# Fitting an antibody to the polar strands of a DUF2283 protein

An exposed beta sheet is an awkward thing to grip. This one is rich in acidic side chains and threonines, with only a few hydrophobic patches, so a binder has to compete with water for the polar groups while making use of what little nonpolar surface there is. The target is a DUF2283 domain-containing protein from the SAR202 cluster, and the sequence may be just one domain of it.

Target sequence: MKITYDQETDTITIRFKDVLVSESDELQEGMVADFDGEGNIVGLEIFEASKRVTQPQNLIFESKGHPVSGSAAA

The binder is an antibody Fv, with VH and VL each numbered sequentially along the chain.

Starting design: VH: QVQLQQSGTELKKPGASVKISCKATGYDITIFSMEWIKQRPGHGLEWIGEIDPEDDETNYNENFKGKATFTANTSSNTVYMQLSSLTSEDSAVYYCARILGGGHIIYWGQGTLVTVSA VL: DIVMTQSQKFMSTSVGDRVSVTCKASQNVAFHLAWYQEKPGQSPKTLIYSIKQRASGVPDRFTGSASGTDFTLTITNVQSEDLAEYFCQQSVQYPHTFGGGTKLEIK

Structure prediction before any mutation:
């Protein structure tokens, strides 16, 4: 998963999967989602991001809890 | 300010090769992919392909496979396109262009004129 | 390949007018549609991306819209500096393709 912020265009881009885009839909003003041929989300763009998210240049990623594989904790 | 500065005009003979540079300032080239565009006089614009300088992944238009080769030097913040086995059909202006993660071109280089003549 | 068609190669208008440049895609391009301006002696410049998003520094008189696979760049209150060639492009799938261009003359 790759997340970028371009300050000059004020655009956040999130790429969930590196696959072909089949369709897009504007979920709300300034938020466009990309989907593959099976209807799975593969990307998201947030335009005018400074008006839509808090501090678009500042990403906090926290990984909490145990990884879950199948139905068993190792 | 993001700026893409291309190398200067090239005058070449058929059969030669040429390497065009595209130096970026104002951002790190590993963040966004770079595309290359061909424009011939009286013709429109033609997408040659793109390179992701982070991992050197390339995507070429089928019409340019074997003709164009993209490389990147992240330490100099520069992307290159080499055109091989030049013919008169390769005479054109070539642009580098930086895209957003969604594939939209936002910045264009100033263009590099390549002229191929016997 | 997706074919992008700009049926009018030349258009003429006057300062203060409204003009619309059209572009038709041969199939669905989703929101991956952009407009570029190429003024004489200059490289192309991005005007609009994602159908209707204005690039930085682009005046409000430039707007983008779509109806299915028909796309429109509308210029209101045309100015003399709008003398240029305008290209559409799809970037939904490889190879990315451009329209043939529309040259706008200002009287």
């Amino acid at each position: 998963m790759k997340i970028t912020y371009d300050q000059e265009t004020d655009t956040i881009t999130i790429r969930f999967k590196d696959v072909l885009v089949s369709e897009s839909d504007e979920l709300q003003e300034g938020m466009v989602a990309d989907f593959d041929g099976e209807g799975n989300i593969v990307g998201l763009e947030i335009f005018e991001a400074s008006k839509r998210v808090t501090q678009p240049q500042n990403l906090i990623f926290e990984s909490k809890g145990h990884p879950v594989s199948g139905s068993a904790a190792a | 300010q993001v700026q893409l500065q291309q190398s200067g005009t090239e005058l070449k003979k058929p059969g030669a090769s040429v390497k065009i540079s595209c130096k970026a300032t104002g951002y790190d080239i590993t963040i966004f992919s770079m595309e290359w565009i061909k424009q011939r006089p009286g013709h429109g614009l033609e997408w040659i392909g793109e390179i992701d300088p982070e991992d050197d992944e390339t995507n070429y238009n089928e019409n340019f496979k074997g003709k164009a080769t993209f490389t990147a030097n992240t330490s100099s913040n520069t992307v290159y396109m080499q055109l091989s086995s030049l013919t008169s059909e390769d005479s054109a202006v070539y642009y580098c262009a930086r895209i957003l993660g969604g594939g939209h071109i936002i910045y264009w280089g100033q263009g590099t004129l390549v002229t191929v003549s016997a | 390949d997706i074919v992008m068609t700009q049926s009018q190669k030349f258009m003429s208008t006057s300062v203060g007018d409204r003009v619309s440049v059209t572009c038709k895609a041969s199939q669905n391009v989703a929101f991956h549609l952009a407009w570029y301006q190429e003024k004489p002696g200059q490289s192309p410049k991005t005007l609009i991306y994602s159908i209707k998003q204005r690039a930085s520094g682009v005046p409000d008189r430039f707007t983008g819209s779509a109806s299915g696979t028909d796309f429109t760049l509308t210029i209101t209150n045309v100015q003399s500096e709008d003398l240029a060639e305008y290209f559409c492009q799809q970037s939904v799938q490889y190879p990315h393709t451009f329209g043939g261009g529309t040259k706008l003359e200002i009287k």

All structures and binding effects here come from prediction rather than measurement. A script picks the mutations, and each variant is built on and compared with the running best, initially the starting design. Binder residues carry a VH or VL label.

## 1. What comes of VH threonine 30 to serine and VH arginine 98 to leucine?

Predicted binding is sharply reduced, and the pair is dropped. VH Thr30 only grazes target Lys2, but VH Arg98, in CDR-H3, forms a salt bridge with target Asp6. Leucine cannot pair with a carboxylate, which makes it the likelier culprit, although the variant yields no reliable structure to check.

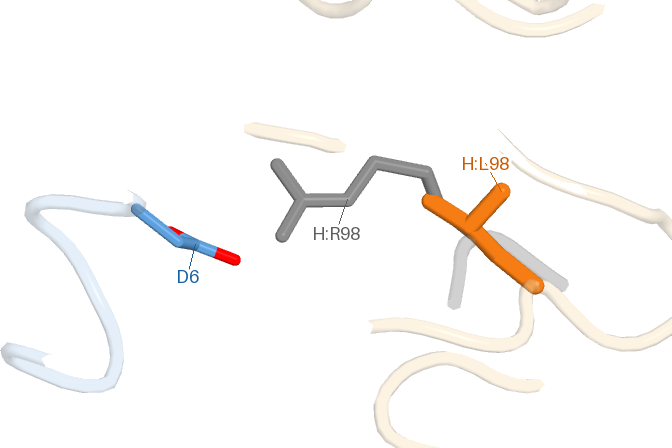
VH arginine 98 to leucine beside target Asp6, with the old side chain gray, the new one orange and target residues blue. Dashes in these pictures mark polar contacts in a single prediction; a bond that most other predictions lack is treated as absent in the text.

## 2. How do VH glycine 101 to leucine and VL glutamine 53 to arginine fare?

Predicted binding is essentially unchanged, so the starting design stays. VH Leu101 rests against target Lys2, Thr4, Thr13 and Arg15, where glycine made little contact. VL Arg53 keeps glutamine's contact with target Phe47 and adds salt bridges to Glu26, Glu29 and Glu48.

However, the arginine also approaches the target's positively charged Arg52. VH Ile31 loses its hold on target Lys2 and Thr4, and VL Phe31 loses target Glu26. Gains and losses seem to cancel.

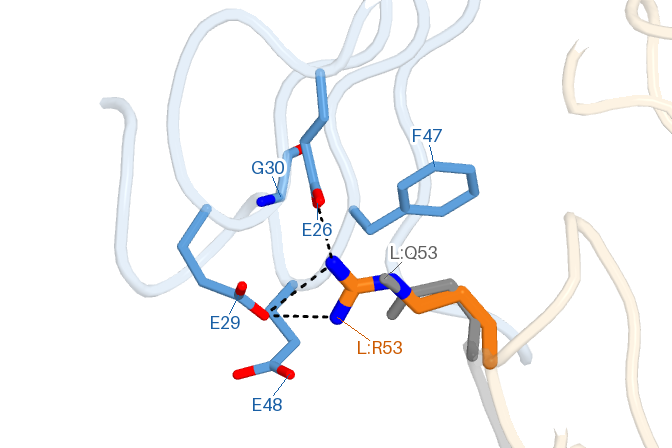
VL glutamine 53 to arginine, with target Glu26, Glu29, Phe47 and Glu48.

## 3. What about VH leucine 100 to threonine with VL tyrosine 49 to leucine?

This variant scores below the running best and is set aside. VH Leu100 lies against target Asp6 and Thr11, while the framework residue VL Tyr49 hydrogen-bonds to Thr11 and touches Phe47. Both replacements are smaller and may leave this patch underfilled, but the modelled complex is too uncertain to say.

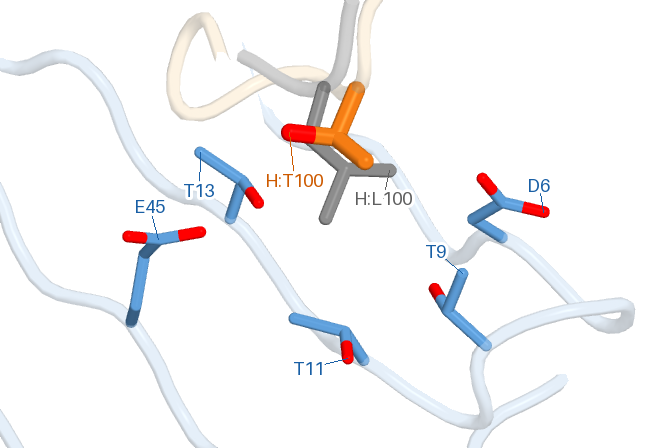
VH leucine 100 to threonine, with target Asp6, Thr9, Thr11, Thr13 and Glu45.

## 4. What follows from VH aspartate 52 to tryptophan and VL alanine 30 to leucine?

The calculation strongly disfavors the pair, and neither is kept. VH Asp52 sits at the edge of target Lys2, and VL Ala30, in CDR-L1, lies against target Glu23 and Ser24. No dependable binding arrangement emerges. Added bulk at either site, or the lost negative charge near the lysine, could be responsible.

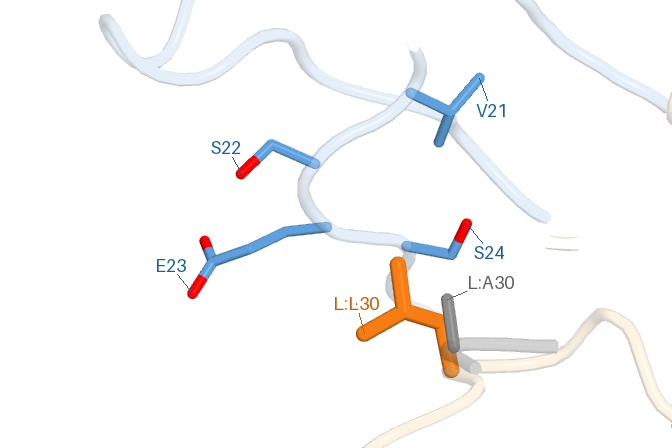
VL alanine 30 to leucine, with target Val21, Ser22, Glu23 and Ser24.

## 5. How does the design respond to VL alanine 30 to glycine and VL serine 56 to histidine?

Predicted binding is improved, and this becomes the running best. VL Gly30 gives up alanine's packing and merely brushes target Ser24. VL His56 makes no lasting contact, where serine skimmed target Glu8.

These contacts do not explain the gain. In the new design, though, neighboring VL Phe31 has a backbone hydrogen bond to target Ser24, so glycine may let the loop settle differently. VL Tyr49 now lies on target Thr9 and Phe47, without its bond to Thr11.

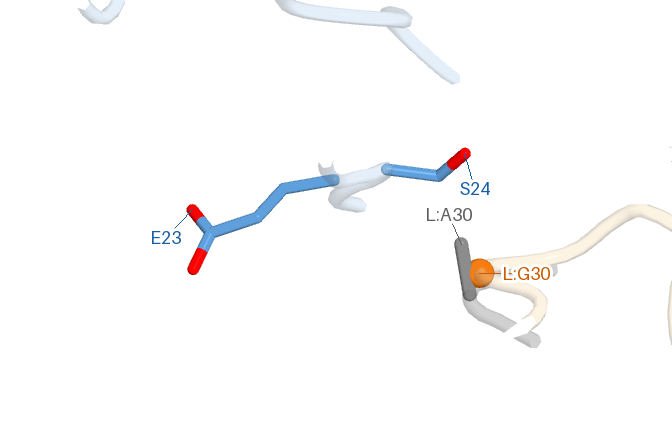
VL alanine 30 to glycine, with target Glu23 and Ser24.

## 6. Where do VH aspartate 52 to tryptophan and VL serine 50 to methionine lead?

Together they are predicted to be very harmful and are discarded. VL Ser50, in CDR-L2, already touches target Phe47, so methionine may lack room, however well it suits aromatic rings in general. With the tryptophan again replacing an acid near target Lys2, and no trustworthy model, the blame cannot be divided.

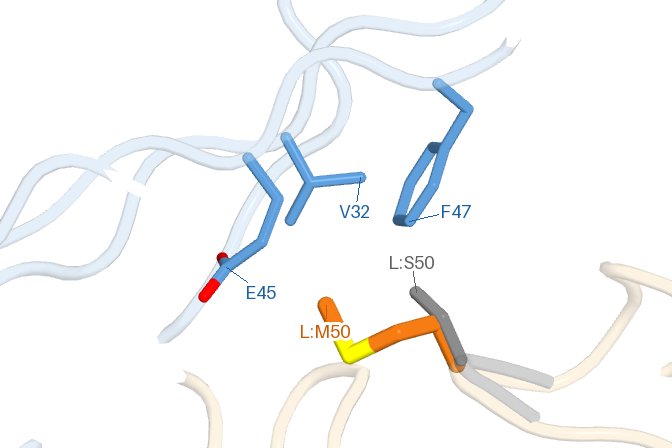
VL serine 50 to methionine, with target Val32, Glu45 and Phe47.

## 7. What happens with VH aspartate 52 to glutamine and VH glycine 101 to lysine?

The variant scores far below the running best, which stands. Glutamine removes a negative charge near target Lys2, and lysine adds a positive one where VH Gly101 skims target Thr4, Thr13 and Arg15. Repulsion from this basic corner of an acidic protein is plausible, though the prediction settles on no clear complex.

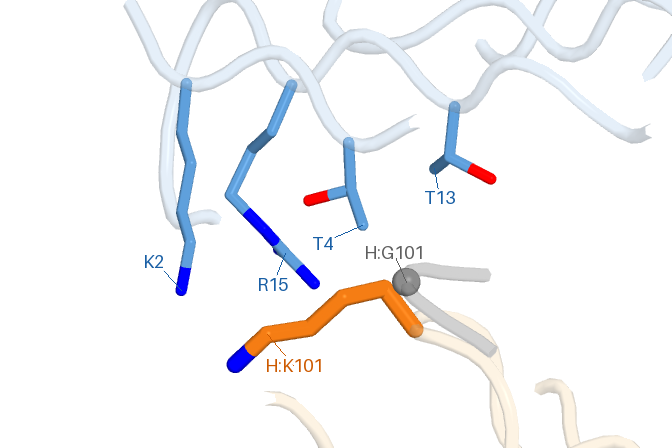
VH glycine 101 to lysine, with target Lys2, Thr4, Thr13 and Arg15.

## 8. What do VL phenylalanine 31 to isoleucine and VL tyrosine 49 to tryptophan do?

Predicted binding is greatly reduced, so both are rejected. VL Phe31 spreads across target Ser24, Asp25, Glu26 and Val32, a surface that branched isoleucine may cover poorly. Tryptophan may be too broad for the spot VL Tyr49 fills by target Thr9 and Phe47. Without a credible structure, both ideas remain inferences.

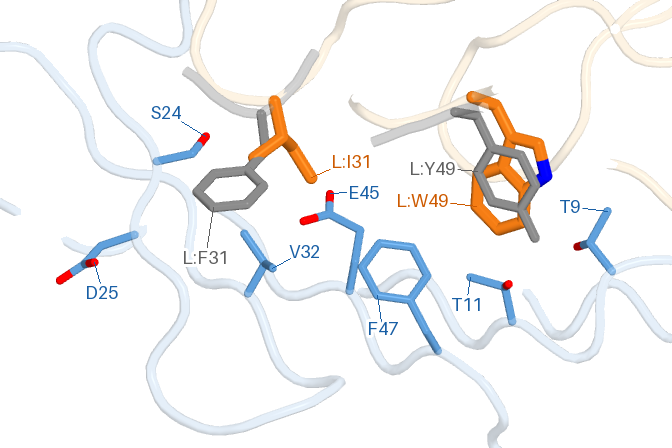
VL phenylalanine 31 to isoleucine and VL tyrosine 49 to tryptophan, with target Thr9, Thr11, Ser24, Asp25, Val32, Glu45 and Phe47.

## 9. How do VH tyrosine 107 to leucine and VL tyrosine 49 to phenylalanine turn out?

The calculation favors this pair, and both are carried forward. VL Phe49 keeps the ring contacts with target Thr9 and Phe47, shedding a hydroxyl that had no steady target partner in the running best. VH Leu107 gives up tyrosine's hydrogen bond and packing with target Glu8, and framework VH Val2 now touches that glutamate. An exposed hydrogen bond can be worth little because water offers the same, but neither mutation can be credited alone.

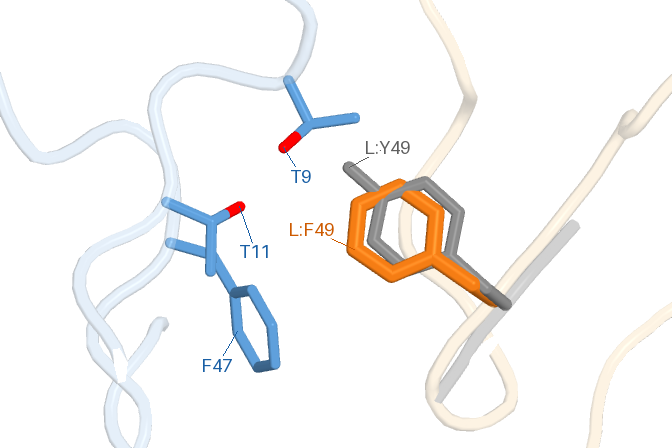
VL tyrosine 49 to phenylalanine, with target Thr9, Thr11 and Phe47.

## 10. What is the effect of VL glycine 30 to leucine with VL phenylalanine 49 to tyrosine?

The combination is predicted to be strongly harmful and is not adopted. VL Leu30 lies along target Val21 through Ser24, far more surface than glycine reached, and VL Tyr49 adds a hydrogen bond to target Thr11 to its ring contacts. Yet VL Val92 loses target Val21. The leucine may crowd out that hydrophobic pairing, a reminder that more contact need not mean a better fit.

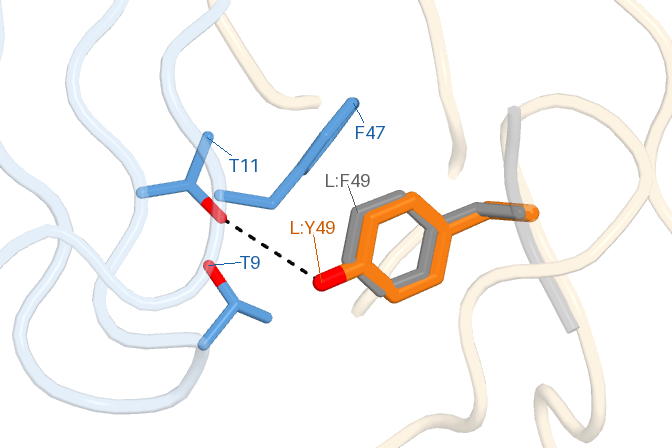
VL phenylalanine 49 to tyrosine, with target Thr9, Thr11 and Phe47.

## 11. What results from VH isoleucine 31 to aspartate and VH glycine 102 to glutamate?

Predicted binding is reduced, and the running best holds. Acids might seem natural partners for target Lys2 and Arg15, but neither forms a salt bridge. VH Asp31 loses isoleucine's backbone hydrogen bond to Lys2. VH Glu102 only grazes Arg15, whereas glycine also brushed target Thr13 and Glu45.

VH Phe32 also loses target Thr4, and VH His104 loses its hydrogen bond to Glu45. The new charges appear to unsettle the loops for little return.

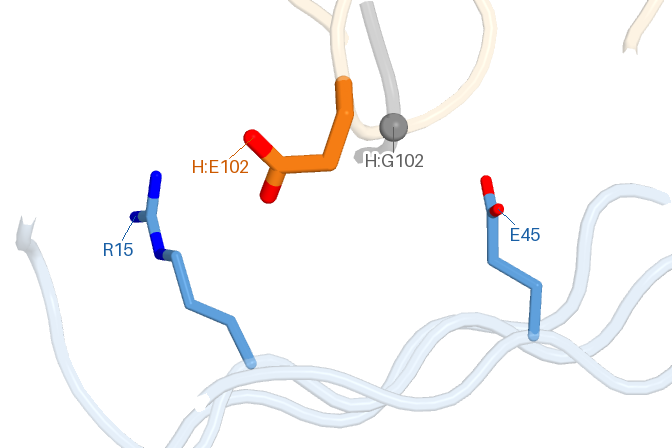
VH glycine 102 to glutamate, with target Arg15 and Glu45.

## 12. What about VH leucine 100 to methionine and VL glycine 30 to lysine?

This variant scores far below the running best and goes no further. VH Met100 keeps target Thr11 but trades Asp6 for Thr9. VL Lys30 runs along target Ser22 through Ser24 and hydrogen-bonds to the Ser22 backbone.

Elsewhere, the hydrogen bonds from VH His104 to target Glu45 and from VL His32 to target Asp34 disappear, as does the contact of VL Val92 with target Val21. The longer side chains may shift the whole interface.

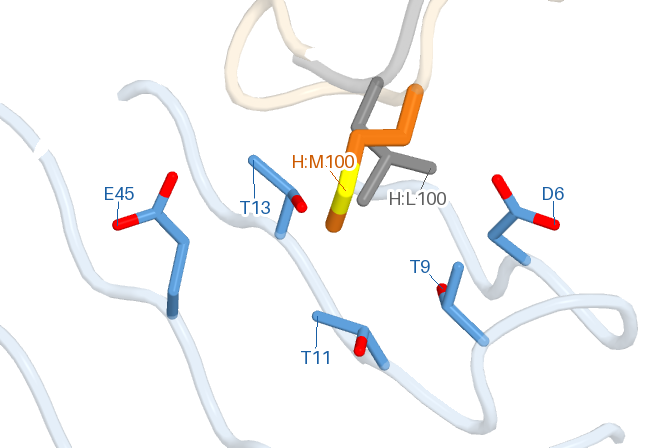
VH leucine 100 to methionine, with target Asp6, Thr9, Thr11, Thr13 and Glu45.

## 13. How do VH leucine 100 to tyrosine and VH isoleucine 106 to phenylalanine fare?

Both are dropped, as the calculation heavily disfavors the pair. The original CDR-H3 side chains meet the target close together, VH Leu100 at Asp6 and Thr11, and VH Ile106 at Thr9. Rigid rings may not fit where these aliphatic groups do, though no convincing complex is available to show it.

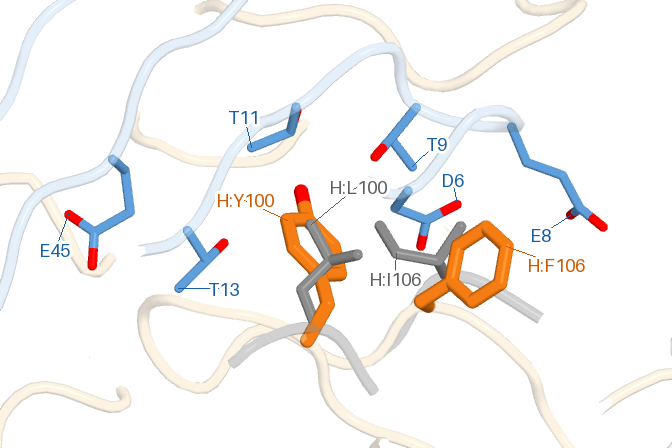
VH leucine 100 to tyrosine and VH isoleucine 106 to phenylalanine, with target Asp6, Glu8, Thr9, Thr11, Thr13 and Glu45.

## 14. What comes of VH leucine 100 to proline and VL serine 50 to leucine?

Predicted binding is severely reduced, and the variant is abandoned. Proline constrains the backbone and lacks leucine's reach toward target Asp6 and Thr11, while VL Leu50 adds bulk beside target Phe47. The binding geometry is unresolved, so either could be at fault.

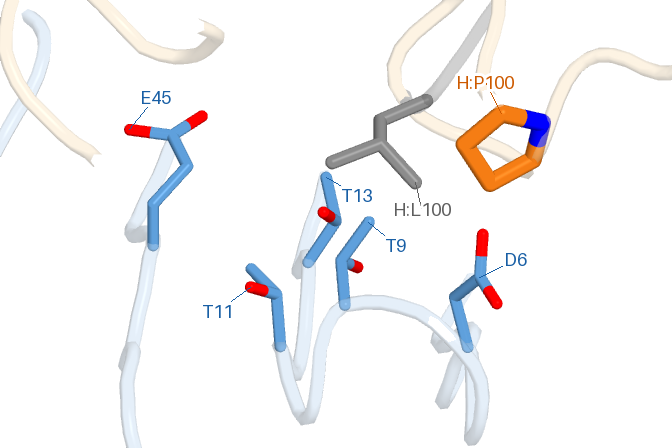
VH leucine 100 to proline, with target Asp6, Thr9, Thr11, Thr13 and Glu45.

## 15. What happens with VH glycine 101 to histidine and VH isoleucine 106 to arginine?

These mutations are predicted to be very harmful together and are left behind. VH Gly101 lies near target Thr13 and Arg15. Size alone is a weak explanation there, since leucine was accommodated in variant 2. Arginine puts a long, charged group where VH Ile106 meets target Thr9, perhaps spoiling nonpolar packing, but the model is too uncertain to confirm this.

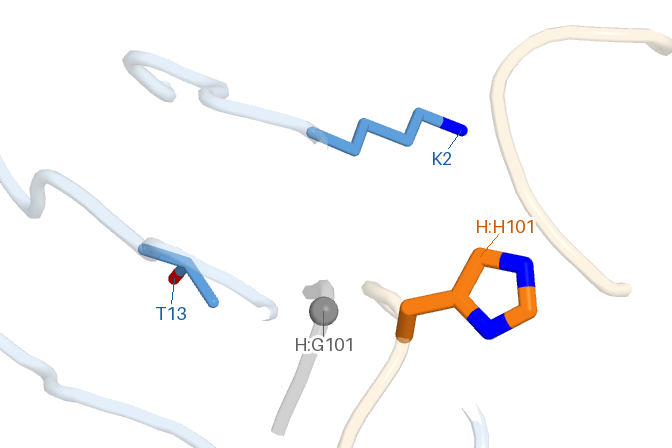
VH glycine 101 to histidine, with target Lys2 and Thr13.

## 16. What do VH isoleucine 106 to valine and VL valine 92 to isoleucine do?

The variant scores above the running best and takes its place. The partners stay the same: VH Val106 touches target Thr9, and VL Ile92, in CDR-L3, touches target Val21. One side chain loses a carbon and the other gains one, and both remain branched and hydrophobic. A finer fit is a reasonable guess, though the contacts do not reveal it.

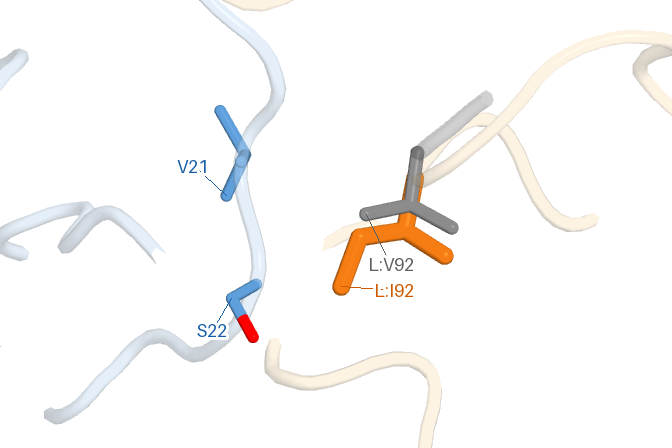
VL valine 92 to isoleucine, with target Val21 and Ser22.

## 17. Where do VH isoleucine 99 to threonine and VH valine 106 to isoleucine lead?

The pair is disfavored by the calculation, so VH Ile99 and VH Val106 stay. Neither residue at VH 99 keeps in contact with the target, and both at VH 106 touch target Thr9, leaving the drop unexplained. Valine may fit better, or the polar threonine may support CDR-H3 less well.

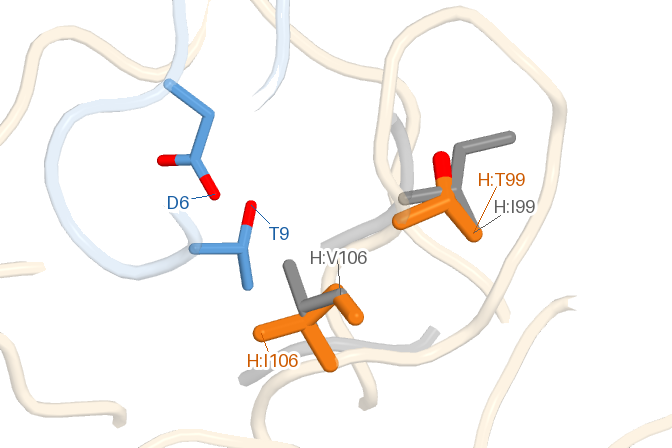
VH valine 106 to isoleucine and VH isoleucine 99 to threonine, with target Asp6 and Thr9.

## 18. How do VH arginine 98 to phenylalanine and VL glycine 30 to histidine turn out?

Predicted binding is much reduced, and neither is retained. Phenylalanine cannot replace the salt bridge from VH Arg98 to target Asp6, and histidine brings a ring to where VL Gly30 skims target Ser24. No reliable structure results, but the outcome matches earlier variants that removed this arginine or enlarged VL 30.

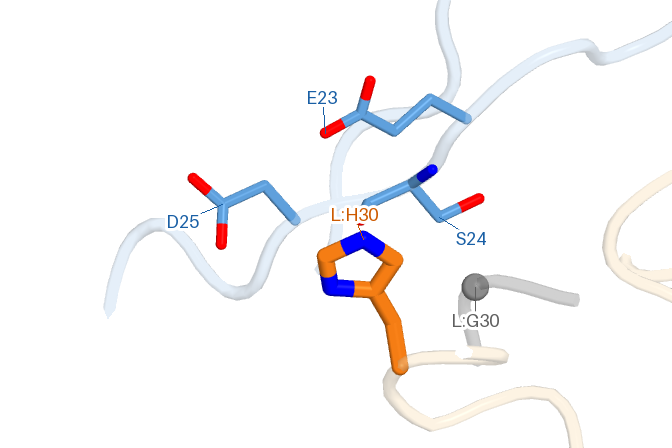
VL glycine 30 to histidine, with target Glu23, Ser24 and Asp25.

## What does this target want from a binder?

The overall best is variant 16, which carries VH Val106 and Leu107 along with VL Gly30, Phe49, His56 and Ile92. It scores far above the starting design in the calculation, and its modelled interface is moderately confident.

Final design: VH: QVQLQQSGTELKKPGASVKISCKATGYDITIFSMEWIKQRPGHGLEWIGEIDPEDDETNYNENFKGKATFTANTSSNTVYMQLSSLTSEDSAVYYCARILGGGHIVLWGQGTLVTVSA VL: DIVMTQSQKFMSTSVGDRVSVTCKASQNVGFHLAWYQEKPGQSPKTLIFSIKQRAHGVPDRFTGSASGTDFTLTITNVQSEDLAEYFCQQSIQYPHTFGGGTKLEIK

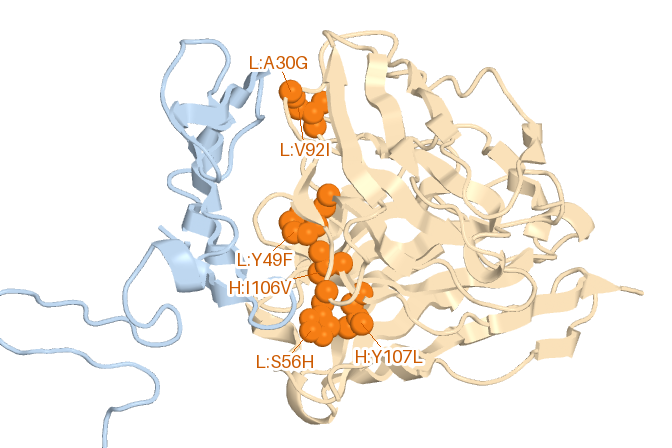
The final complex, with the target pale blue, the binder pale orange and side chains that differ from the start as orange spheres.

Because the mutations came in pairs, these preferences are inferred from patterns. The predictions favor keeping VH Arg98 against target Asp6, with VH Leu100 beside it on Asp6 and Thr11. They favor modest, branched hydrophobic residues at VH 106 for target Thr9 and at VL 92 for target Val21. Phenylalanine suits VL 49, on target Thr9 and Phe47, and VL 31, across target Asp25, Glu26 and Val32. VL 30 and VL 50 appear best kept small, and VH Ile31 and Asp52 best left in place near target Lys2.

Other polar contacts in the model were never mutated, so their worth is untested. VH Glu54 pairs with target Lys2, VH His104 with Glu45, VL His32 with Asp34, and VL Lys52 with Glu26 and Glu29.

The predictions argue against adding bulk at snug positions, or adding charge simply because an opposite charge is nearby. On this surface, they favor small adjustments of shape that preserve the salt bridges and hydrophobic pairings already there.